User: The target is D-aminoacyl-tRNA deacylase from Shewanella denitrificans.

Target sequence: MIALIQRVKSASVQVDAEIVGKIDSGLLVFLGVEQQDNIEAMEKLATKVISYRIFNDENGKMNLSLKQAGGALLCVSQFTLAADTGRGLRPSFSKAATPEQANHLYEAFIDYCRLQGVETQIGRFGADMQVSLINDGPVTFNLQV

Starting antibody Fv, numbered sequentially along each chain: VH: QVQLQESGPGLVKPSETLSLTCTVSGFSISDYFLHWVRQAPGKGLEWLGVIFYPKYTNYNTPFTSRLTISVDTSKNQFSLKLSSVTAADTAVYYCARIDSLTLDHWGQGTLVTVSS VL: EIVLTQSPDFQSVTPKEKVTITCRASQSVGTELHWYQQKPDQSPKLLIKHASTLHSGIPSRFSGSGSGTDFTLTINSLEAEDAATYYCQQRVKGLLTFGQGTKLEIK

The two are predicted to dock like this:
Amino acid sequence: MIALIQRVKSASVQVDAEIVGKIDSGLLVFLGVEQQDNIEAMEKLATKVISYRIFNDENGKMNLSLKQAGGALLCVSQFTLAADTGRGLRPSFSKAATPEQANHLYEAFIDYCRLQGVETQIGRFGADMQVSLINDGPVTFNLQV
Amino acid sequence: QVQLQESGPGLVKPSETLSLTCTVSGFSISDYFLHWVRQAPGKGLEWLGVIFYPKYTNYNTPFTSRLTISVDTSKNQFSLKLSSVTAADTAVYYCARIDSLTLDHWGQGTLVTVSS
Amino acid sequence: EIVLTQSPDFQSVTPKEKVTITCRASQSVGTELHWYQQKPDQSPKLLIKHASTLHSGIPSRFSGSGSGTDFTLTINSLEAEDAATYYCQQRVKGLLTFGQGTKLEIK
């Protein structure tokens, strides 16, 4: 299970020119679900995302988690993160979960983050989305479990 | 078929503990977020709390000192205990499950009356 | 805590009329606003999810719109069976909240 995370000053998702999710300061998360993923993988990844120390303290050092910084999370499903890009100029999706499994774990990831007290805004699963962001840094990590 | 069914005493004395069980079928409770909601007679819906197995709970602010939600995976059940009840706790109690990030599956509800 | 305020609290309605119910959130919820119908002595029933998506089996006379803080449930050409109480609901953080409800009665 893969989370590409970006520290943002703002982020939003539009579908058909309508904003479906928006945050100010926090994390934009692109979530990819793989075939072997389960609830335990979701829990480990979600915990890692919300606990990862990438927000600046009063001394300008990345010592705070999303929760400690009081930021929101914008979660967007991104099945192309499950691509194998290691060979050739064509991505392979042999490791990607089915749409049904991906949606289930995507929703569970969102509910888990919300349950942990993190404001979690979302995109629209399977839609043609336009994602806007201002990366704060820049700071970008690819987290996997 | 997804089904949820509340059970427990219909009458509880003031100052005692209200105890309800939700028995579920058609899914494993370890894979889902499970909720309790109540409705006082003639009033609106009031969310009580949520559990995600094995150990995470979140309770509505007025209930944090009196409410316990727990899970028994061997019986495919989750339970509600509300201590120190008063007449204000008289309500229909519902258990519910999340689907599509919504409360899509509800039990039929059980009325609990707090009276001496 | 995110407070949801519905309007009106009560409305007496005539069959075939267009009915509009509003829900205002105290802070932005994106499109994470859901609508439920509750008939007397019944459990709540999901109508609309994610502000505008009709739940499976719900008649097309029901529709939802809005994003951010202002949301609308519309019943186009009301039917007698639509006499019920309607609730909006959100959970974008740890706490789940309902609106206070809007009761529709047939006149």

All structures and binding outcomes here are computed rather than measured.

What happens with heavy-chain P54D and light-chain E32N?

Model: The pair is predicted to impair binding severely. Light-chain E32 starts out salt-bridged to target R114 and resting against I122, while heavy-chain P54 has no stable contact. The variant cannot be placed reliably on the target, so neither change can be singled out.

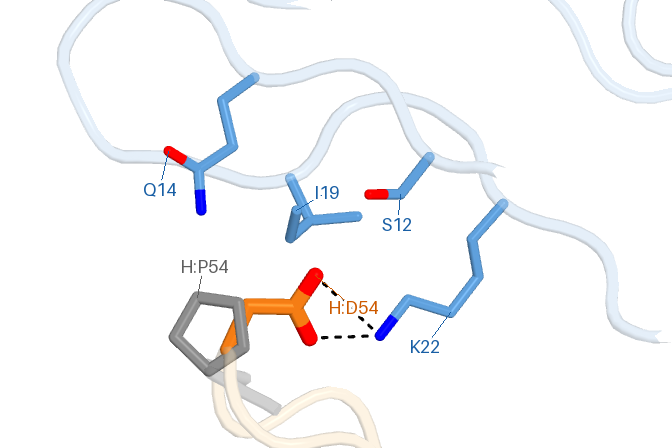
Heavy-chain P54D near target S12, Q14, I19 and K22, with the old binder overlaid on the new pose (old side chain gray, new orange, target blue). These views use one predicted model apiece and draw its polar contacts as dashes; the discussion ignores those that don't recur across predictions.

User: What about heavy-chain F33W with light-chain K93H?

Model: By the model, this variant is far less likely to bind. Heavy-chain F33 lies against target D111, Y112 and L115, and light-chain K93 against target E119. Tryptophan may be too bulky there, but no dependable pose emerges to confirm it.

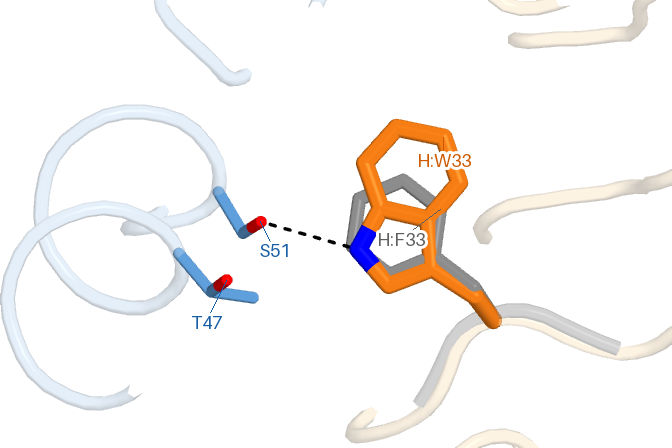
Heavy-chain F33W near target T47 and S51, with the old binder overlaid on the new pose.

User: And light-chain V29S with G30L?

Model: Predicted binding is greatly impaired, and the binder's placement becomes uncertain. In the baseline, light-chain V29 grazes target Q121, and the light-chain G30 backbone hydrogen-bonds to it. Replacing a glycine and its hydrophobic neighbor may distort this loop.

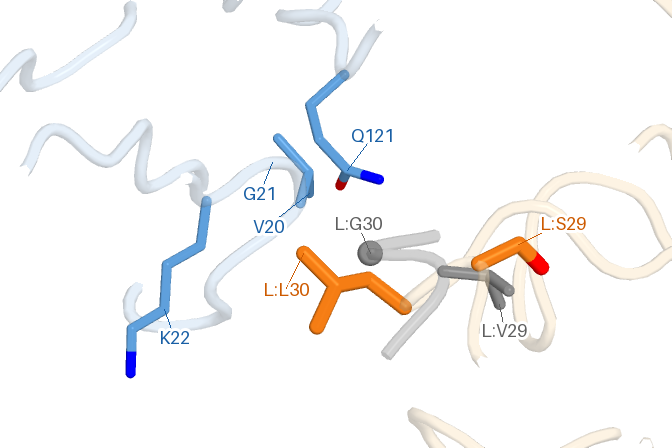
Light-chain G30L and V29S beside target V20, G21, K22 and Q121.

User: How does heavy-chain L101K fare with light-chain T31L and R91F?

Model: The model finds binding much less likely and settles on no clear pose. In the baseline, heavy-chain L101 touches target E107 and I110, light-chain T31 hydrogen-bonds to target V20, and light-chain R91 forms a salt bridge with target D111. A hydrophobic contact, a hydroxyl and a charge pair are replaced together, and any could matter.

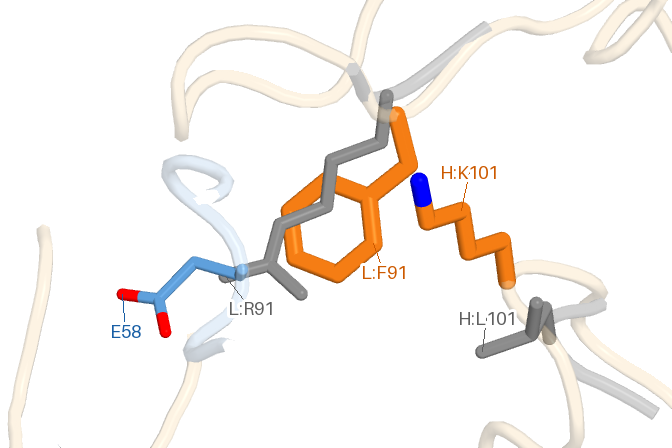
Heavy-chain L101K and light-chain R91F with target E58, the old binder overlaid on the new pose.

User: What do heavy-chain N58G and I98L do with light-chain G94K?

Model: They are predicted to improve binding, and this variant becomes the baseline. Heavy-chain L98 sits against target D111, which isoleucine only brushes, and heavy-chain F33 reaches target A108. Hydrogen bonds to the target backbone disappear at L115, R114 and V20, from heavy-chain position 58 and light-chain positions 94 and 31 respectively. Closer packing along the helix may outweigh those losses.

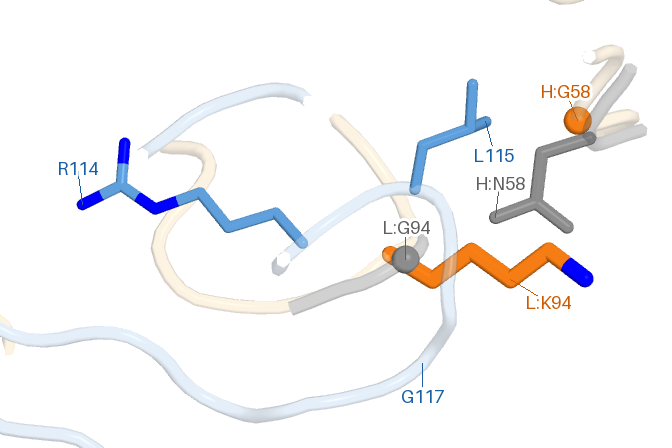
Light-chain G94K and heavy-chain N58G beside target R114, L115 and G117.

User: What about heavy-chain D31T and light-chain E32F?

Model: This variant is far less likely to bind, by the model. Heavy-chain T31 gains packing and a backbone hydrogen bond with target H104. Light-chain F32 lies against target Q121 and I122 but gives up the salt bridge to R114, and several heavy-chain aromatic contacts are lost. A large nonpolar ring may be a poor neighbor for that arginine.

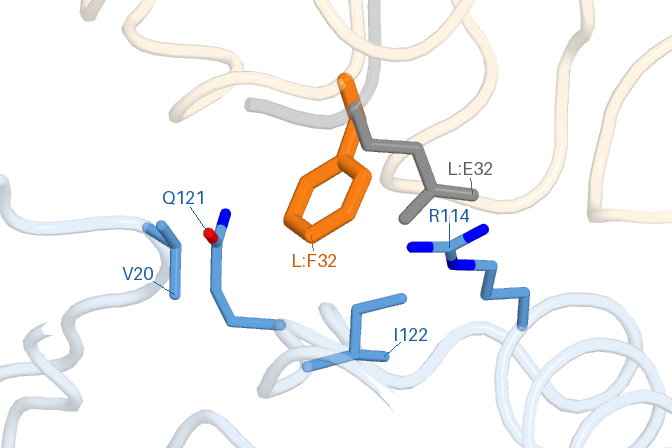
Light-chain E32F among target V20, R114, Q121 and I122.

User: And heavy-chain P54G with light-chain L96M?

Model: Binding becomes more likely in the model, so both changes join the baseline. Neither position contacts the target steadily, before or after. Nearby, however, heavy-chain Y53 now meets target I39, and heavy-chain K55 forms a salt bridge with target E43. Trading rigid proline for flexible glycine may let this loop settle closer. Light-chain T31 also regains its side-chain hydrogen bond to target V20.

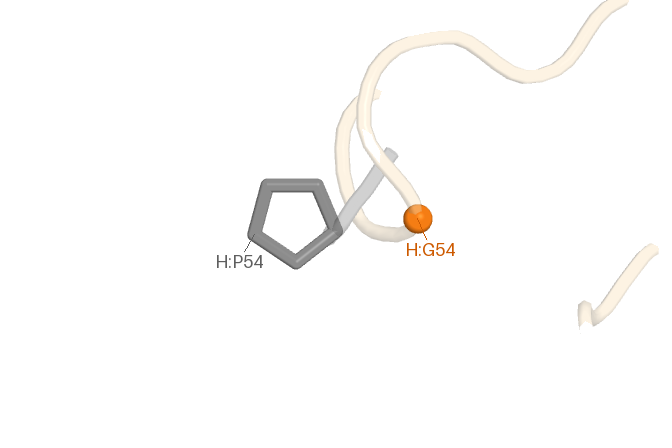
Heavy-chain P54G, with no target residue close enough to draw.

User: What follows from light-chain R91Y and K94G?

Model: They are predicted to impair binding. Both positions keep their backbone hydrogen bonds to target R114, but tyrosine cannot replace arginine's salt bridge to target D111. That loss is a plausible cause, although light-chain E32 recovers a salt bridge to target R114 that the baseline now lacks.

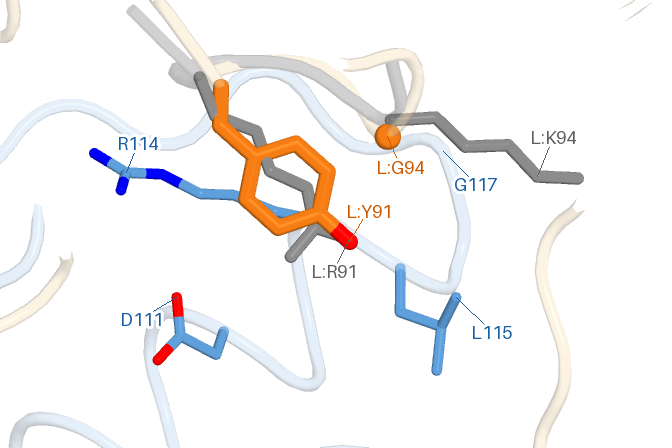
Light-chain R91Y and K94G beside target D111, R114, L115 and G117.

User: How about heavy-chain V50I with light-chain S28Y and R91L?

Model: The model rates this variant less likely to bind. Light-chain Y28 adds packing and hydrogen bonds at target K22 and Q121, while heavy-chain position 50 still only skims target L115. Light-chain L91 loses the salt bridge to target D111, which the added contacts may not offset.

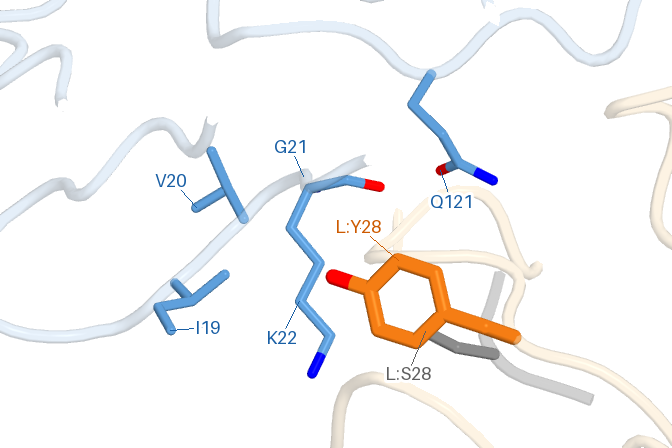
Light-chain S28Y near target I19, V20, G21, K22 and Q121.

User: And heavy-chain F33V and Y56H with light-chain K93Y?

Model: Predicted binding is about the same, so the baseline stays. Heavy-chain V33 keeps only target D111, but heavy-chain F52 picks up target A108, D111 and L115, perhaps compensating. Heavy-chain H56 preserves the hydrogen bond to target E43, and light-chain Y93 the contact with target E119.

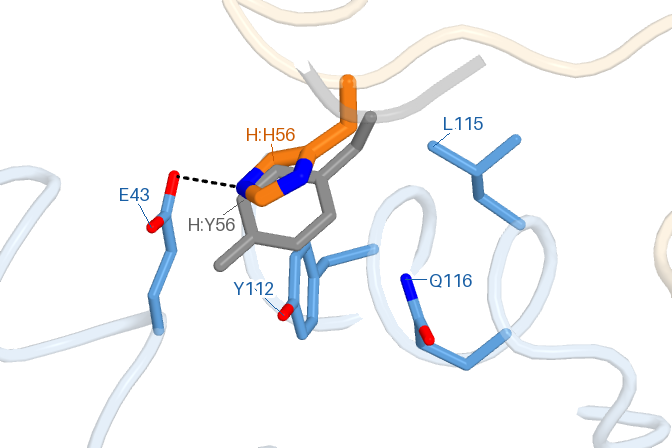
Heavy-chain Y56H beside target E43, Y112, L115 and Q116.

User: What about heavy-chain Y53L with light-chain E32S?

Model: The pair is predicted to improve binding slightly and is carried forward. Heavy-chain L53 touches target E43 as well as I39. Light-chain S32 trades glutamate's packing against target I122 for a hydrogen bond to R114, suggesting that this position needs no negative charge.

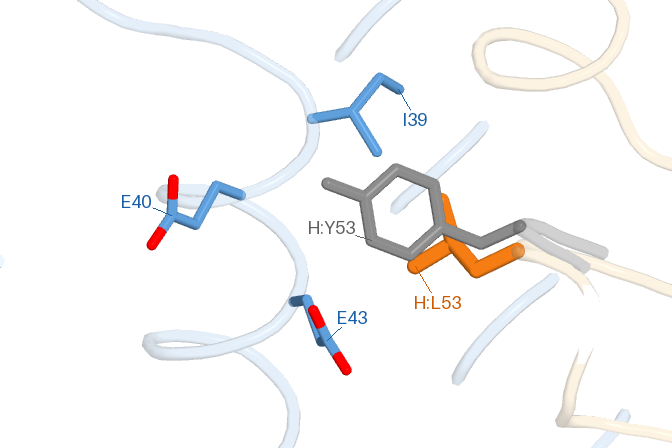
Heavy-chain Y53L beside target I39, E40 and E43.

User: What happens with heavy-chain F33K and light-chain K93W?

Model: Binding is far less likely, by the model, and no trustworthy pose remains. The baseline's heavy-chain F33 covers target A108, D111, Y112 and L115, a partly hydrophobic patch that may suit lysine poorly. Tryptophan replacing light-chain K93 beside target E119 could also contribute.

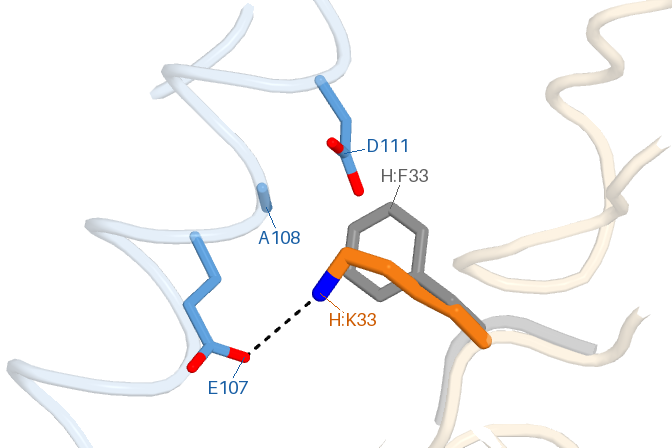
Heavy-chain F33K near target E107, A108 and D111, with the old binder overlaid on the new pose.

User: And heavy-chain Y56N with light-chain T31S?

Model: The prediction hardly moves, and the baseline holds. Heavy-chain N56 loses tyrosine's packing against target E43 and Y112 but still hydrogen-bonds to E43. Light-chain S31 retains a hydroxyl and all of threonine's contacts with target V20.

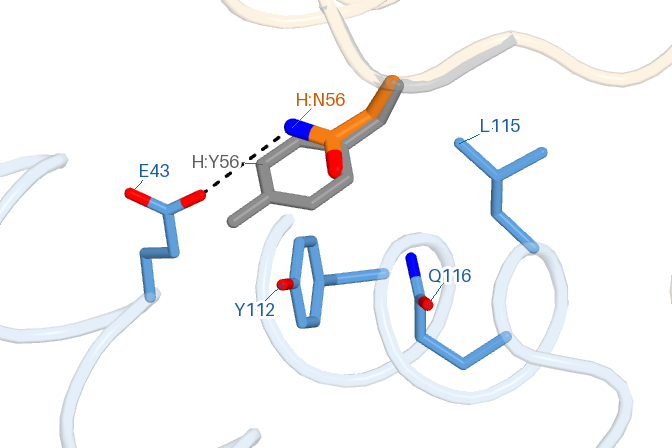
Heavy-chain Y56N beside target E43, Y112, L115 and Q116.

User: How do heavy-chain Y32L, F52V and Y56N fare?

Model: Together they are predicted to impair binding. Heavy-chain L32 loses target H104, and heavy-chain V52 touches target L115 in place of I39, M42 and Y112. Since heavy-chain N56 keeps its bond to target E43 and is tolerated in the previous variant, losing the other two rings is the likelier cause.

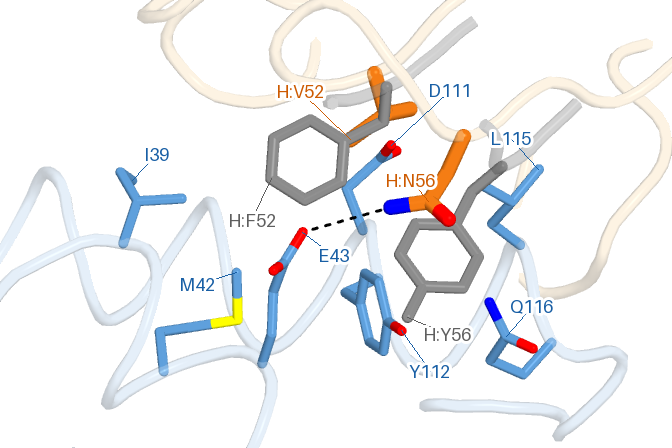
Heavy-chain Y56N and F52V near target I39, M42, E43, Y112 and L115.

User: What about light-chain S52H and K94F?

Model: The model finds this variant about as likely to bind, and it is not kept. Light-chain position 52 stays peripheral, while light-chain F94 swaps a backbone hydrogen bond to target R114 for packing against L115. Light-chain R91 loses its salt bridge, so that bridge may be replaceable, perhaps by new light-chain contacts with target E18, E119 and Q121.

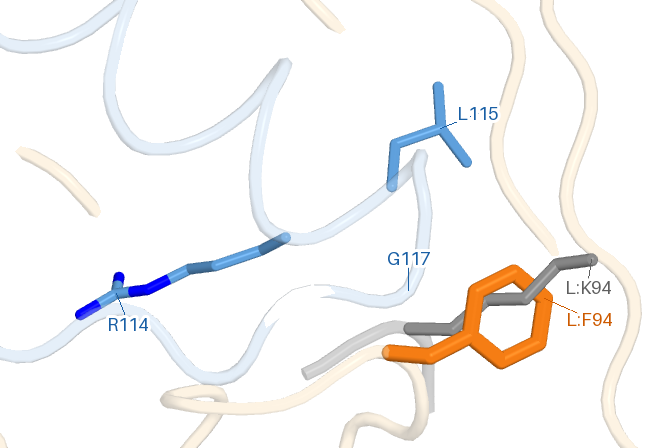
Light-chain K94F beside target R114, L115 and G117.

User: And heavy-chain S30R and Y56N with light-chain K94L?

Model: Predicted binding is essentially unchanged, leaving the baseline in place. Heavy-chain R30 gains a salt bridge to target E40 while heavy-chain K55 loses its own to target E43, possibly an even trade. Heavy-chain N56 still hydrogen-bonds to target E43, and light-chain L94 keeps the backbone bond to target R114 while adding contact with L115.

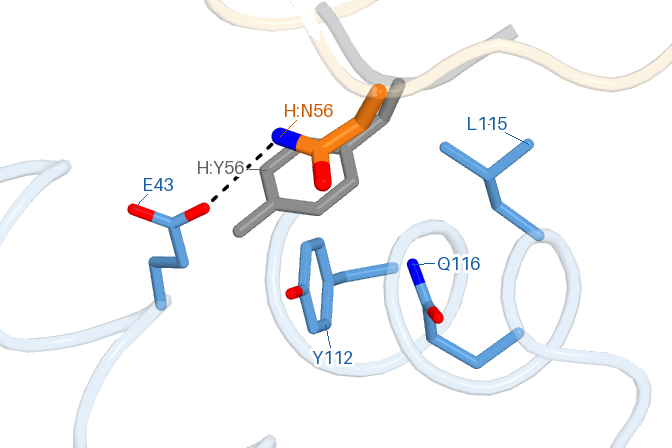
Heavy-chain Y56N near target E43, Y112, L115 and Q116.

User: Which design is best overall, and what does this target want from a binder?

Model: The best carries heavy-chain Y53L, P54G, N58G and I98L with light-chain E32S, G94K and L96M. By the model, it is far more likely to bind than the starting design.

Its sequence: VH: QVQLQESGPGLVKPSETLSLTCTVSGFSISDYFLHWVRQAPGKGLEWLGVIFLGKYTGYNTPFTSRLTISVDTSKNQFSLKLSSVTAADTAVYYCARLDSLTLDHWGQGTLVTVSS VL: EIVLTQSPDFQSVTPKEKVTITCRASQSVGTSLHWYQQKPDQSPKLLIKHASTLHSGIPSRFSGSGSGTDFTLTINSLEAEDAATYYCQQRVKKLMTFGQGTKLEIK

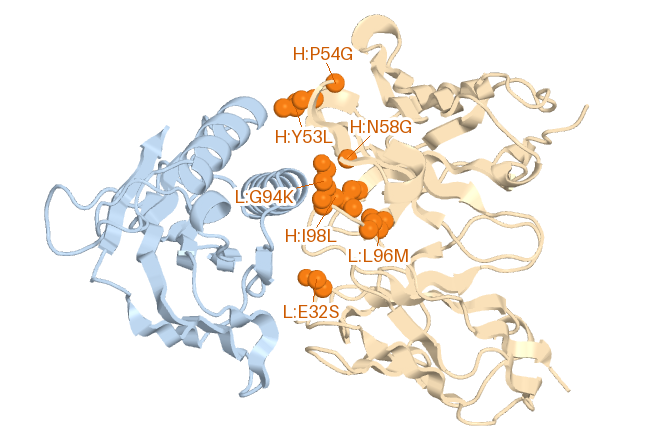
The whole final complex, target pale blue and binder pale orange, with side chains that differ from the start as orange spheres.

The predictions favor aromatic and hydrophobic heavy-chain residues across the target's helices: Y32 on target H104, F33 on A108 through L115, F52 and L53 around I39, L98 on D111, and L101 on I110. They also favor a flexible heavy-chain position 54, with K55 and a hydrogen-bonding side chain at 56 facing target E43.

On the light chain, they favor a small hydroxyl residue at 31 for target V20, serine at 32 for target R114, and arginine at 91 for target D111. Light-chain positions 92 and 94 bond through their backbones to target T120 and R114, and 94 accepts varied side chains.

Because every variant combines changes, single-position preferences remain inferences. With that caution, the predictions favor avoiding tryptophan or lysine at heavy-chain 33, removal of both rings at heavy-chain 32 and 52, phenylalanine or asparagine at light-chain 32, joint replacement of light-chain V29 and G30, and uncharged residues at light-chain 91.